Researcher: The target is the Peptidase propeptide and YPEB domain-containing protein from Roseobacteraceae.

Target sequence: MYFRALAASAFIASPLLADASTRADELLKLIRDNGCQMTTAEADELLPKHNFTMDETRDIARAWAKAGLIEMNDFAGIKLSEKGCQGA

Starting nanobody, numbered sequentially: EVQLVESGGGLVKPGGSLRLSCAASGFIFSSGISAWFRQAPGKEREFVSAISSRGVTKYADSVKGRFTISRDNAKNSLYLQMNSLRAEDTAVYYCAANEVYLGPDWFDYWGQGTLVTVSS

A model of the two together, with the target as the first chain:
């Protein structure tokens, strides 16, 4: 029975879960550092500068919208919700 | 999978009216940004109108006062009422959507288009 516990422990240390440099986390930090918002003009400048593609950014923002990390901001760009804006 | 399907295009005389519709599956228009774009033959695609999740609207100057964007949340459908049509409005009209607005180049979901021809 105790041999099964060792296998479960090895599963806990997934490299993906331990890496704080994931692309979504990087984008979240960028927007948090920008006052928890990013206008369309800022996005046109900042996203290419940090090597974010259009497809990647849309996929990340889609996931954030579903997770409640983005609030309604009409045409003023991305605005993080209170949940999304809170620091880790 | 997200699908956007436009309908309502056709042939109309100058000064006439058409109403375009876009039905969505896999995307809820009231949860994001939705828009109409158009592309005339041999030209680049251009922005026509957009509506936000809260119902705030935006129009290209060339259509302001003649076109009205609207949304029916119960039917999950986007509309474009086009009045006082002109020959320069001739184009394929596209429904587009995204969860957030980052500008006209940042729409992820697109329909196949519906042709509007304004001719005598």
């Amino acid at each position: 029975m105790y041999f099964r516990a060792l296998a479960a422990s090895a599963f806990i240390a997934s490299p993906l879960l331990a890496d704080a440099s994931t692309r979504a986390d990087e984008l979240l930090k960028l927007i948090r550092d920008n006052g928890c918002q990013m206008t369309t003009a800022e996005a046109d400048e900042l996203l290419p500068k940090h090597n974010f593609t259009m497809d990647e950014t849309r996929d990340i923002a889609r996931a954030w919208a579903k997770a409640g990390l983005i609030e309604m901001n009409d045409f003023a760009g991305i605005k993080l919700s209170e949940k999304g804006c809170q620091g880790a | 999978e997200v699908q956007l399907v436009e309908s309502g295009g056709g042939l109309v005389k100058p000064g006439g009216s058409l109403r375009l519709s876009c039905a969505a599956s896999g995307f809820i228009f009231s949860s994001g940004i939705s828009a109409w774009f158009r592309q005339a033959p041999g030209k680049e695609r251009e922005f026509v109108s957009a509506i936000s999740s809260r119902g705030v609207t935006k129009y290209a100057d060339s259509v302001k006062g003649r076109f009205t964007i609207s949304r029916d949340n119960a039917k999950n459908s986007l509309y474009l009422q086009m009045n006082s049509l002109r020959a320069e409005d001739t184009a394929v009209y596209y429904c587009a959507a995204n969860e957030v607005y980052l500008g006209p180049d940042w729409f992820d979901y697109w329909g196949q288009g519906t042709l509007v021809t304004v001719s005598s």

Modeller: All structures and changes in binding here are computed predictions, unconfirmed by measurement.

Researcher: The first step changes binder Leu102 to Lys and Tyr109 to Phe, both in CDR3. The leucine rests against target Ile78, and the tyrosine hydrogen-bonds to target Arg62. What happens?

Modeller: The design ranks far lower, so the starting nanobody remains the template for further substitutions. No reliable complex emerges. Burying a charge, losing the tyrosine hydroxyl, or both could be responsible.

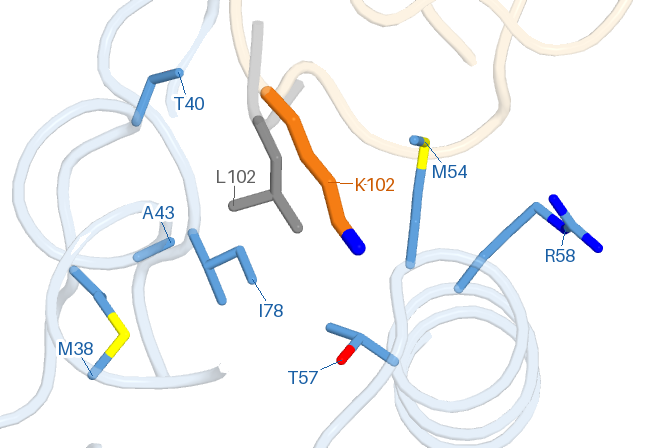
Binder Leu102 to Lys near target Thr57 and Ile78, with the old side chain gray, the new one orange and target residues blue. Here and below, any dashes link polar atoms that lie close in one sampled model; the discussion ignores those that don't recur across predictions.

Researcher: What about Ser52 to Arg in CDR2 with Trp106 to Phe in CDR3? The serine hydrogen-bonds to target Asp74 and touches Phe75. The tryptophan hydrogen-bonds to target Asp44 and contacts Leu47, Met54 and Thr57.

Modeller: The calculation strongly disfavors the pair and cannot place the binder confidently. Arginine may crowd the serine's site, while phenylalanine offers less surface than tryptophan and no hydrogen-bond donor.

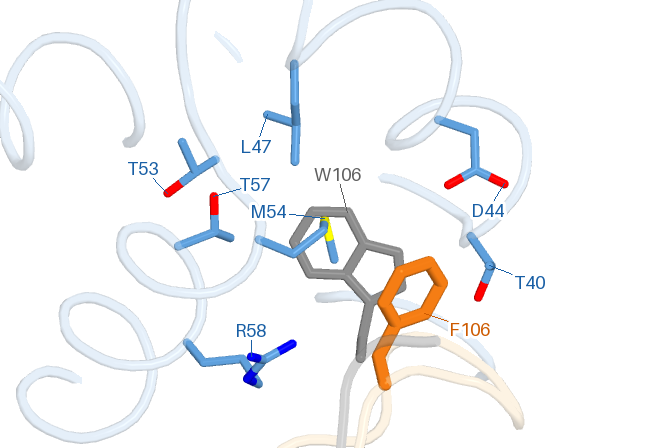
Binder Trp106 to Phe beside target Asp44, Leu47 and Met54.

Researcher: Next come Val56 to Lys in CDR2 and Asp108 to Tyr in CDR3. The valine touches target Asp74 and Phe75. The aspartate forms salt bridges with target Arg58 and Arg62, close to Asp55.

Modeller: The modelled interaction gets stronger, and this becomes the template. Lys56 adds a salt bridge to target Asp74, and Tyr108 lies against target Arg62. The new bridge, ring packing or relief of repulsion between acids may outweigh the lost bridges.

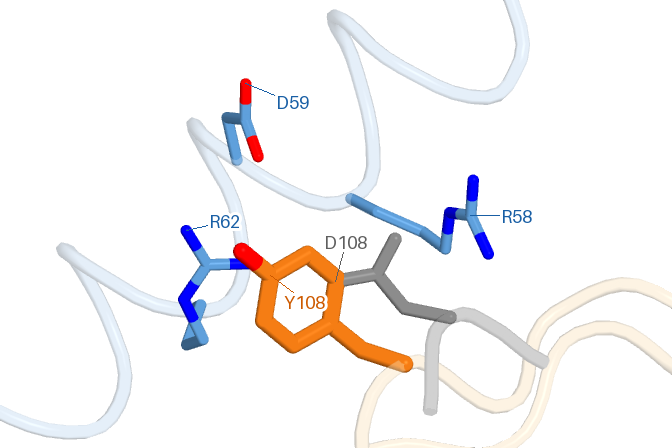
Binder Asp108 to Tyr beside target Arg58 and Arg62.

Researcher: And Ser53 to Arg with Trp106 to Tyr? The CDR2 serine touches target Met72, while the tryptophan now covers target Leu47, Met54, Thr57 and Arg58.

Modeller: This ranks lower and is dropped. Arg53 still touches target Met72, but Tyr106 reaches only target Leu47 and Met54, and binder Lys56 loses its salt bridge. Either loss might matter.

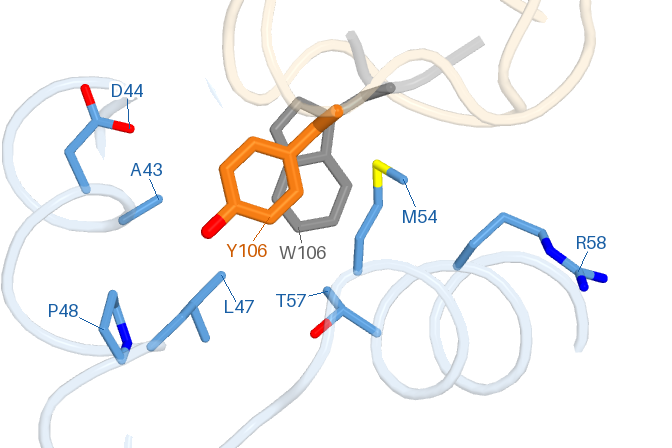
Binder Trp106 to Tyr near target Leu47, Met54 and Arg58.

Researcher: How about Ala50 to Glu with Tyr108 to Arg? The CDR2 alanine meets target Phe75, and the tyrosine meets target Arg62.

Modeller: They are predicted to impair binding severely, with no dependable pose. Plausibly, glutamate puts charge into a nonpolar contact, and arginine is repelled by the target's own arginines.

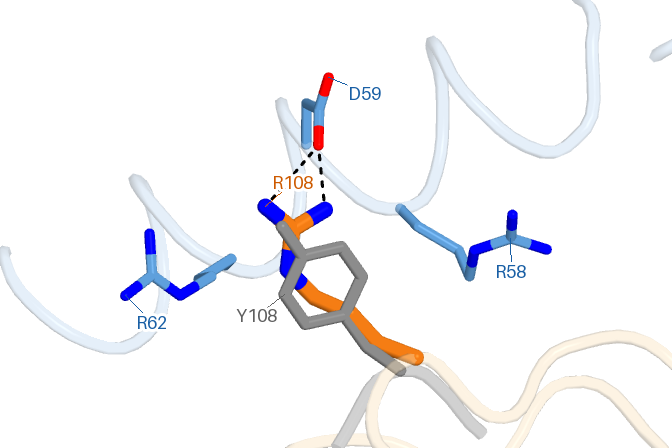
Binder Tyr108 to Arg near target Arg58 and Arg62.

Researcher: What of Leu102 to Ile with Trp106 to Tyr? The leucine contacts target Gly77 and Ile78, and the tryptophan spans target Leu47, Met54, Thr57 and Arg58.

Modeller: The design ranks far higher and becomes the template. Ile102 nestles against target Thr57 and Ile78, and its backbone hydrogen-bonds to Thr40. Tyr106 keeps the tryptophan's partners. Binder Asn98, Glu99 and Tyr109 gain interactions with target Arg62, although binder Lys56 loses its salt bridge. Since Tyr106 also appears in a losing pair, isoleucine's branching may be what reseats the loop, but neither substitution is tested alone.

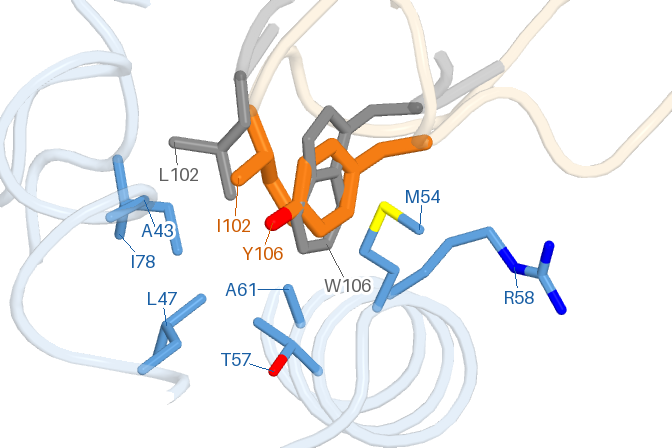
Binder Leu102 to Ile and Trp106 to Tyr among target Met54, Thr57 and Ile78.

Researcher: Then Gly32 to Tyr in CDR1, with Lys56 to Val? The glycine has no steady target contact, and the lysine touches target Asp74 and Phe75.

Modeller: This is predicted to improve binding, and both enter the template. Val56 keeps the same partners, and binder Tyr109 gains packing against target Arg62. Tyr32 makes no lasting contact, so the contacts explain little of the gain.

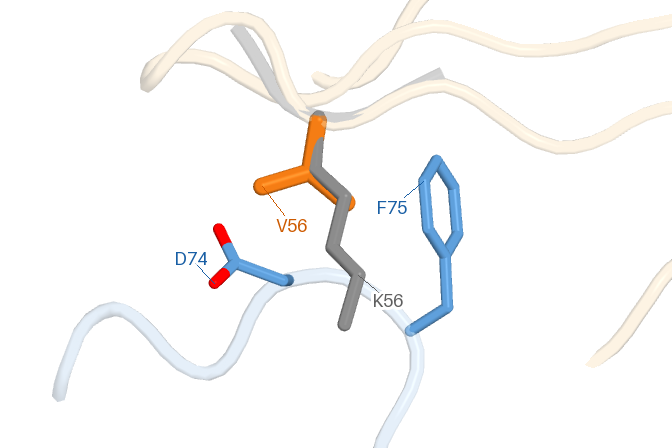
Binder Lys56 to Val beside target Asp74 and Phe75.

Researcher: What follows from Arg54 to Gly and Asp105 to Gly? The CDR2 arginine touches target Met72 and forms a salt bridge with Asp74. The CDR3 aspartate touches target Met54.

Modeller: Predicted binding is about unchanged, and the template stays. Both glycines merely graze those partners, suggesting that these side chains contribute little or that the effects offset.

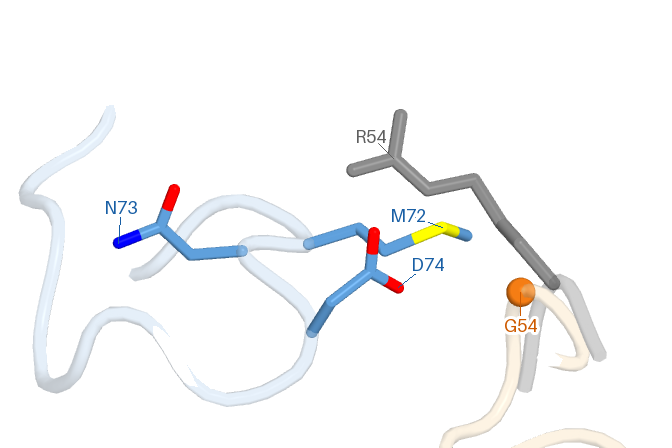
Binder Arg54 to Gly near target Met72 and Asp74.

Researcher: And Ile33 to Arg with Asp105 to Val? The CDR1 isoleucine sits against target Phe75, the aspartate against target Met54.

Modeller: The pair is heavily disfavored by the calculation, and no convincing pose appears. A long, charged side chain probably suits the nonpolar contact poorly, though valine could also strain CDR3.

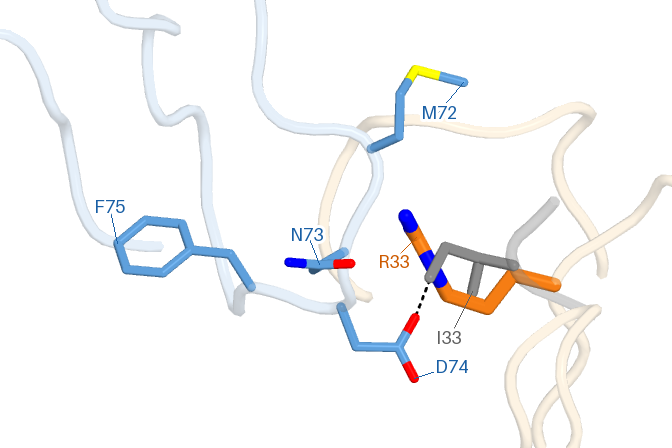
Binder Ile33 to Arg near target Asp74 and Phe75.

Researcher: Suppose Tyr32 to Gly accompanies Tyr106 to Trp. Tyr32 has no steady partner, while Tyr106 contacts target Met54, Thr57 and Arg58.

Modeller: The modelled interaction gets much weaker. Trp106 hydrogen-bonds to target Asp44 and lies against Leu47, Pro48 and Met54, while binder Asn98, Val100 and Ile102 lose contacts. The larger ring may displace the loop, but an indirect role for Tyr32 remains possible.

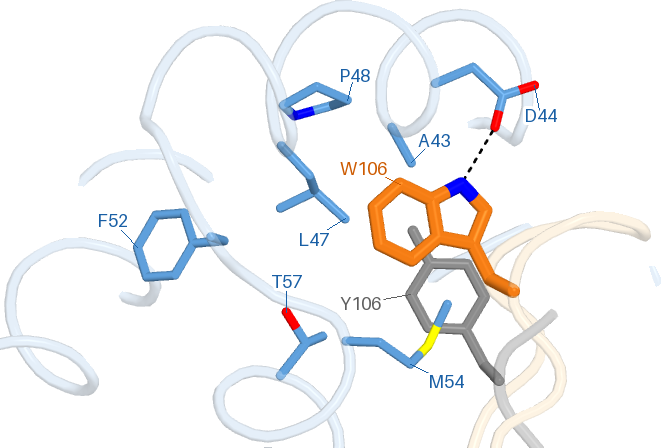
Binder Tyr106 to Trp near target Asp44, Leu47 and Met54.

Researcher: What about Arg54 to Leu with Pro104 to Tyr? The arginine engages target Met72 and Asp74, and the CDR3 proline just brushes target Thr40.

Modeller: This ranks far lower, without a trustworthy pose. Because losing Arg54 is tolerated in the glycine pair, I suspect the loop needs proline's rigidity or cannot fit tyrosine.

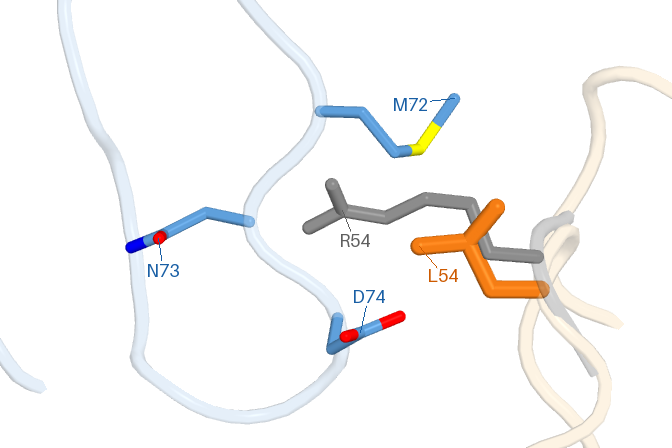
Binder Arg54 to Leu beside target Met72 and Asp74.

Researcher: Next are Glu99 to Leu and Ile102 to Leu, in CDR3. The glutamate forms a salt bridge with target Arg62, and the isoleucine engages target Thr40, Thr57 and Ile78.

Modeller: They are predicted to diminish binding sharply. Leu99 moves to target Ala65 and Ile70, and Leu102 touches target Gly77 and Ile78. The new packing apparently cannot replace the salt bridge and backbone hydrogen bond.

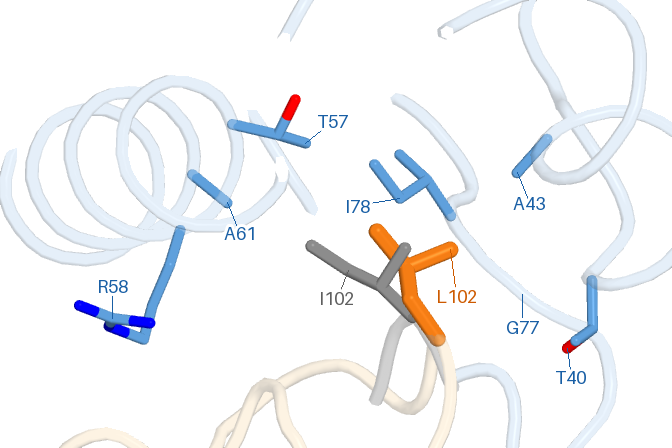
Binder Ile102 to Leu among target Thr40, Gly77 and Ile78.

Researcher: And Arg54 to Ser with Ile102 to His? The arginine pairs with target Asp74, and the isoleucine lies against target Thr57 and Ile78.

Modeller: The calculation strongly disfavors this step. Ser54 hydrogen-bonds to target Asp74, but His102 trades the isoleucine's contacts for target Met54, and binder Glu99 loses its salt bridge. A flat, polar ring probably fits this site badly.

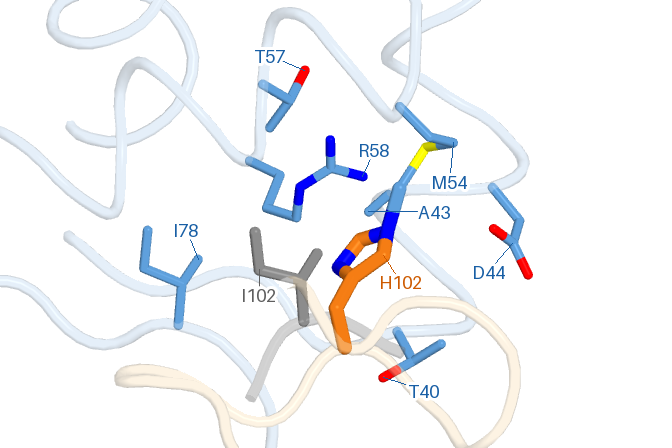
Binder Ile102 to His near target Met54, Thr57 and Ile78.

Researcher: How do Asn98 to Thr and Tyr108 to Asp fare? Both old CDR3 residues touch target Arg62, and the tyrosine also meets target Arg58.

Modeller: The modelled interaction gets weaker. Thr98 has no steady partner. Asp108 bridges to both arginines, yet binder Glu99 and Tyr109 lose their polar bonds to target Arg62. The aspartate may compete with its neighbours for that residue.

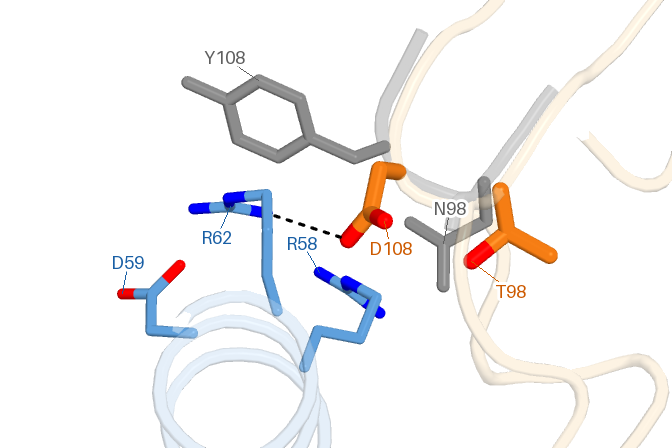
Binder Tyr108 to Asp and Asn98 to Thr near target Arg58 and Arg62.

Researcher: What about Asp105 to Met with Tyr109 to Ser? The aspartate touches target Met54, while the tyrosine leans on target Arg62 and hydrogen-bonds to it.

Modeller: The design ranks much lower. Met105 keeps the aspartate's contact, but Ser109 has no stable partner, probably because it is too short to reach the arginine.

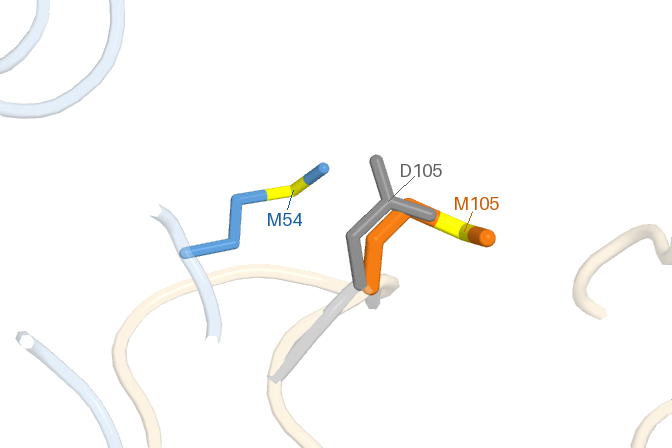
Binder Asp105 to Met beside target Met54.

Researcher: And Ile33 to Leu with Ile102 to Thr? The former touches target Phe75, the latter target Thr40, Thr57 and Ile78.

Modeller: This is predicted to impair binding greatly. Leu33 holds its contact, but Thr102 retains only target Ile78, and binder Asp105 and Tyr106 lose packing. Threonine branches like isoleucine, so nonpolar bulk may matter too.

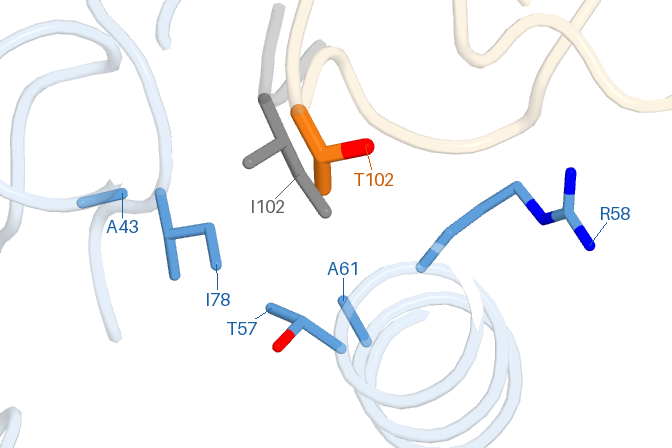
Binder Ile102 to Thr near target Thr57 and Ile78.

Researcher: Consider Val56 to Lys with Tyr108 to Asp. The valine contacts target Asp74 and Phe75, the tyrosine target Arg58 and Arg62.

Modeller: The modelled interaction gets far weaker. Lys56 keeps the valine's partners without forming a salt bridge. Asp108 bridges to both arginines but approaches target Asp59, and binder Glu99 loses its own bridge. Repulsion and competition could both contribute.

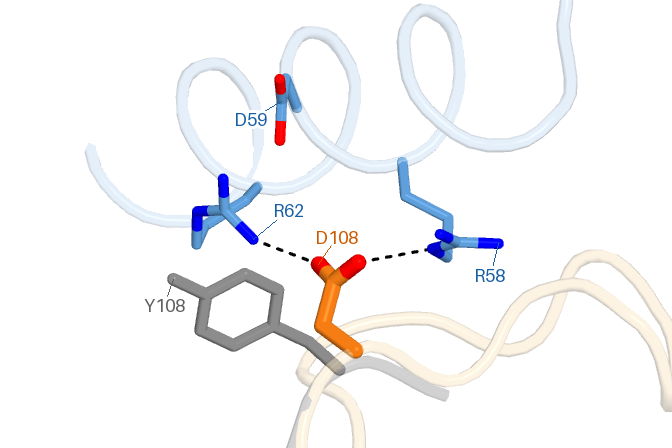
Binder Tyr108 to Asp among target Arg58, Asp59 and Arg62.

Researcher: What of Ile102 to Pro with Gly103 to Asp? The isoleucine's backbone hydrogen-bonds to target Thr40, which the glycine scarcely reaches.

Modeller: The pair ranks far lower and yields no reliable complex. Proline lacks a backbone NH, and replacing glycine restricts the backbone, so either might distort the loop.

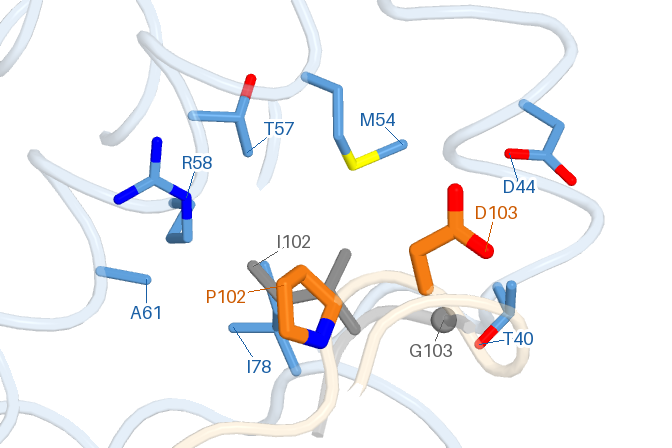
Binder Ile102 to Pro and Gly103 to Asp near target Thr40, Asp44 and Ile78.

Researcher: And Ile102 to Leu with Tyr106 to Trp? The isoleucine engages target Thr40, Thr57 and Ile78, the tyrosine target Met54, Thr57 and Arg58.

Modeller: They are predicted to diminish binding greatly. Leu102 touches target Ala43, Gly77 and Ile78 but lacks the Thr40 hydrogen bond. Trp106 adds target Leu47, and binder Tyr101 gains a backbone hydrogen bond to target Gly77. However, binder Asn98 leaves target Arg62, and binder Val100 leaves target Ala61. How the loop sits seems to matter more than added contacts.

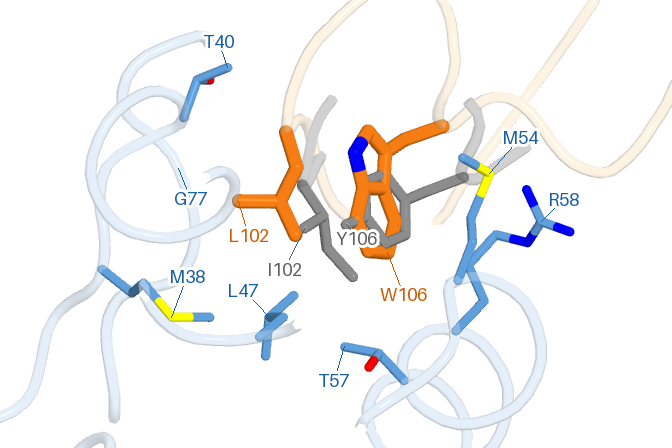
Binder Ile102 to Leu and Tyr106 to Trp among target Thr40, Leu47 and Thr57.

Researcher: Which design is best overall?

Modeller: The template from the seventh step, which ranks far higher than the start and has a confidently predicted interface. It carries Gly32 to Tyr, Leu102 to Ile, Trp106 to Tyr and Asp108 to Tyr, with Val56 restored.

Final sequence: EVQLVESGGGLVKPGGSLRLSCAASGFIFSSYISAWFRQAPGKEREFVSAISSRGVTKYADSVKGRFTISRDNAKNSLYLQMNSLRAEDTAVYYCAANEVYIGPDYFYYWGQGTLVTVSS

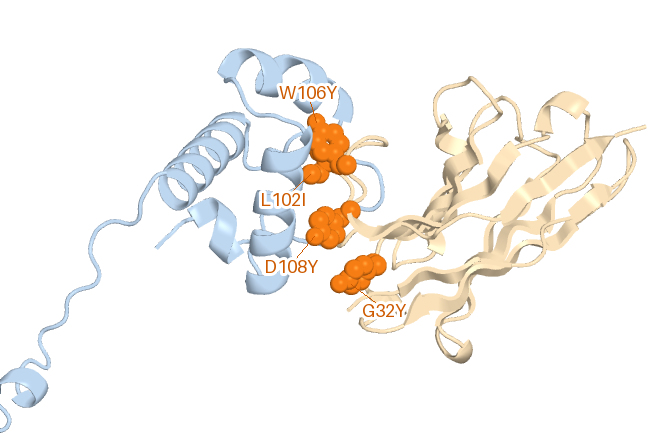
The final complex, with the target pale blue, the binder pale orange and side chains that differ from the start as orange spheres.

Researcher: What does this target want from a binder?

Modeller: Substitutions come in pairs, so individual preferences are inferred. In CDR3, the predictions favor nonpolar, branched Ile102 against target Thr57 and Ile78, with its backbone bonded to Thr40. Alongside it, they prefer Tyr106 to tryptophan over target Met54, Thr57 and Arg58. They also favor surrounding target Arg62 with binder Asn98, acidic Glu99 and the rings of Tyr108 and Tyr109.

Around target Phe75, they favor nonpolar binder Ile33, Ala50 and Val56, with small Ser52 hydrogen-bonding to target Asp74. Binder positions 54 and 105 tolerate glycine together, and the role of Tyr32 is unexplained.

The calculation disfavors designs that put charge at binder positions 33, 50, 52 or 108, replace Ile102, or alter Gly103 or Pro104. A new salt bridge or hydrogen bond is best judged by what the rest of the loop gives up to make it.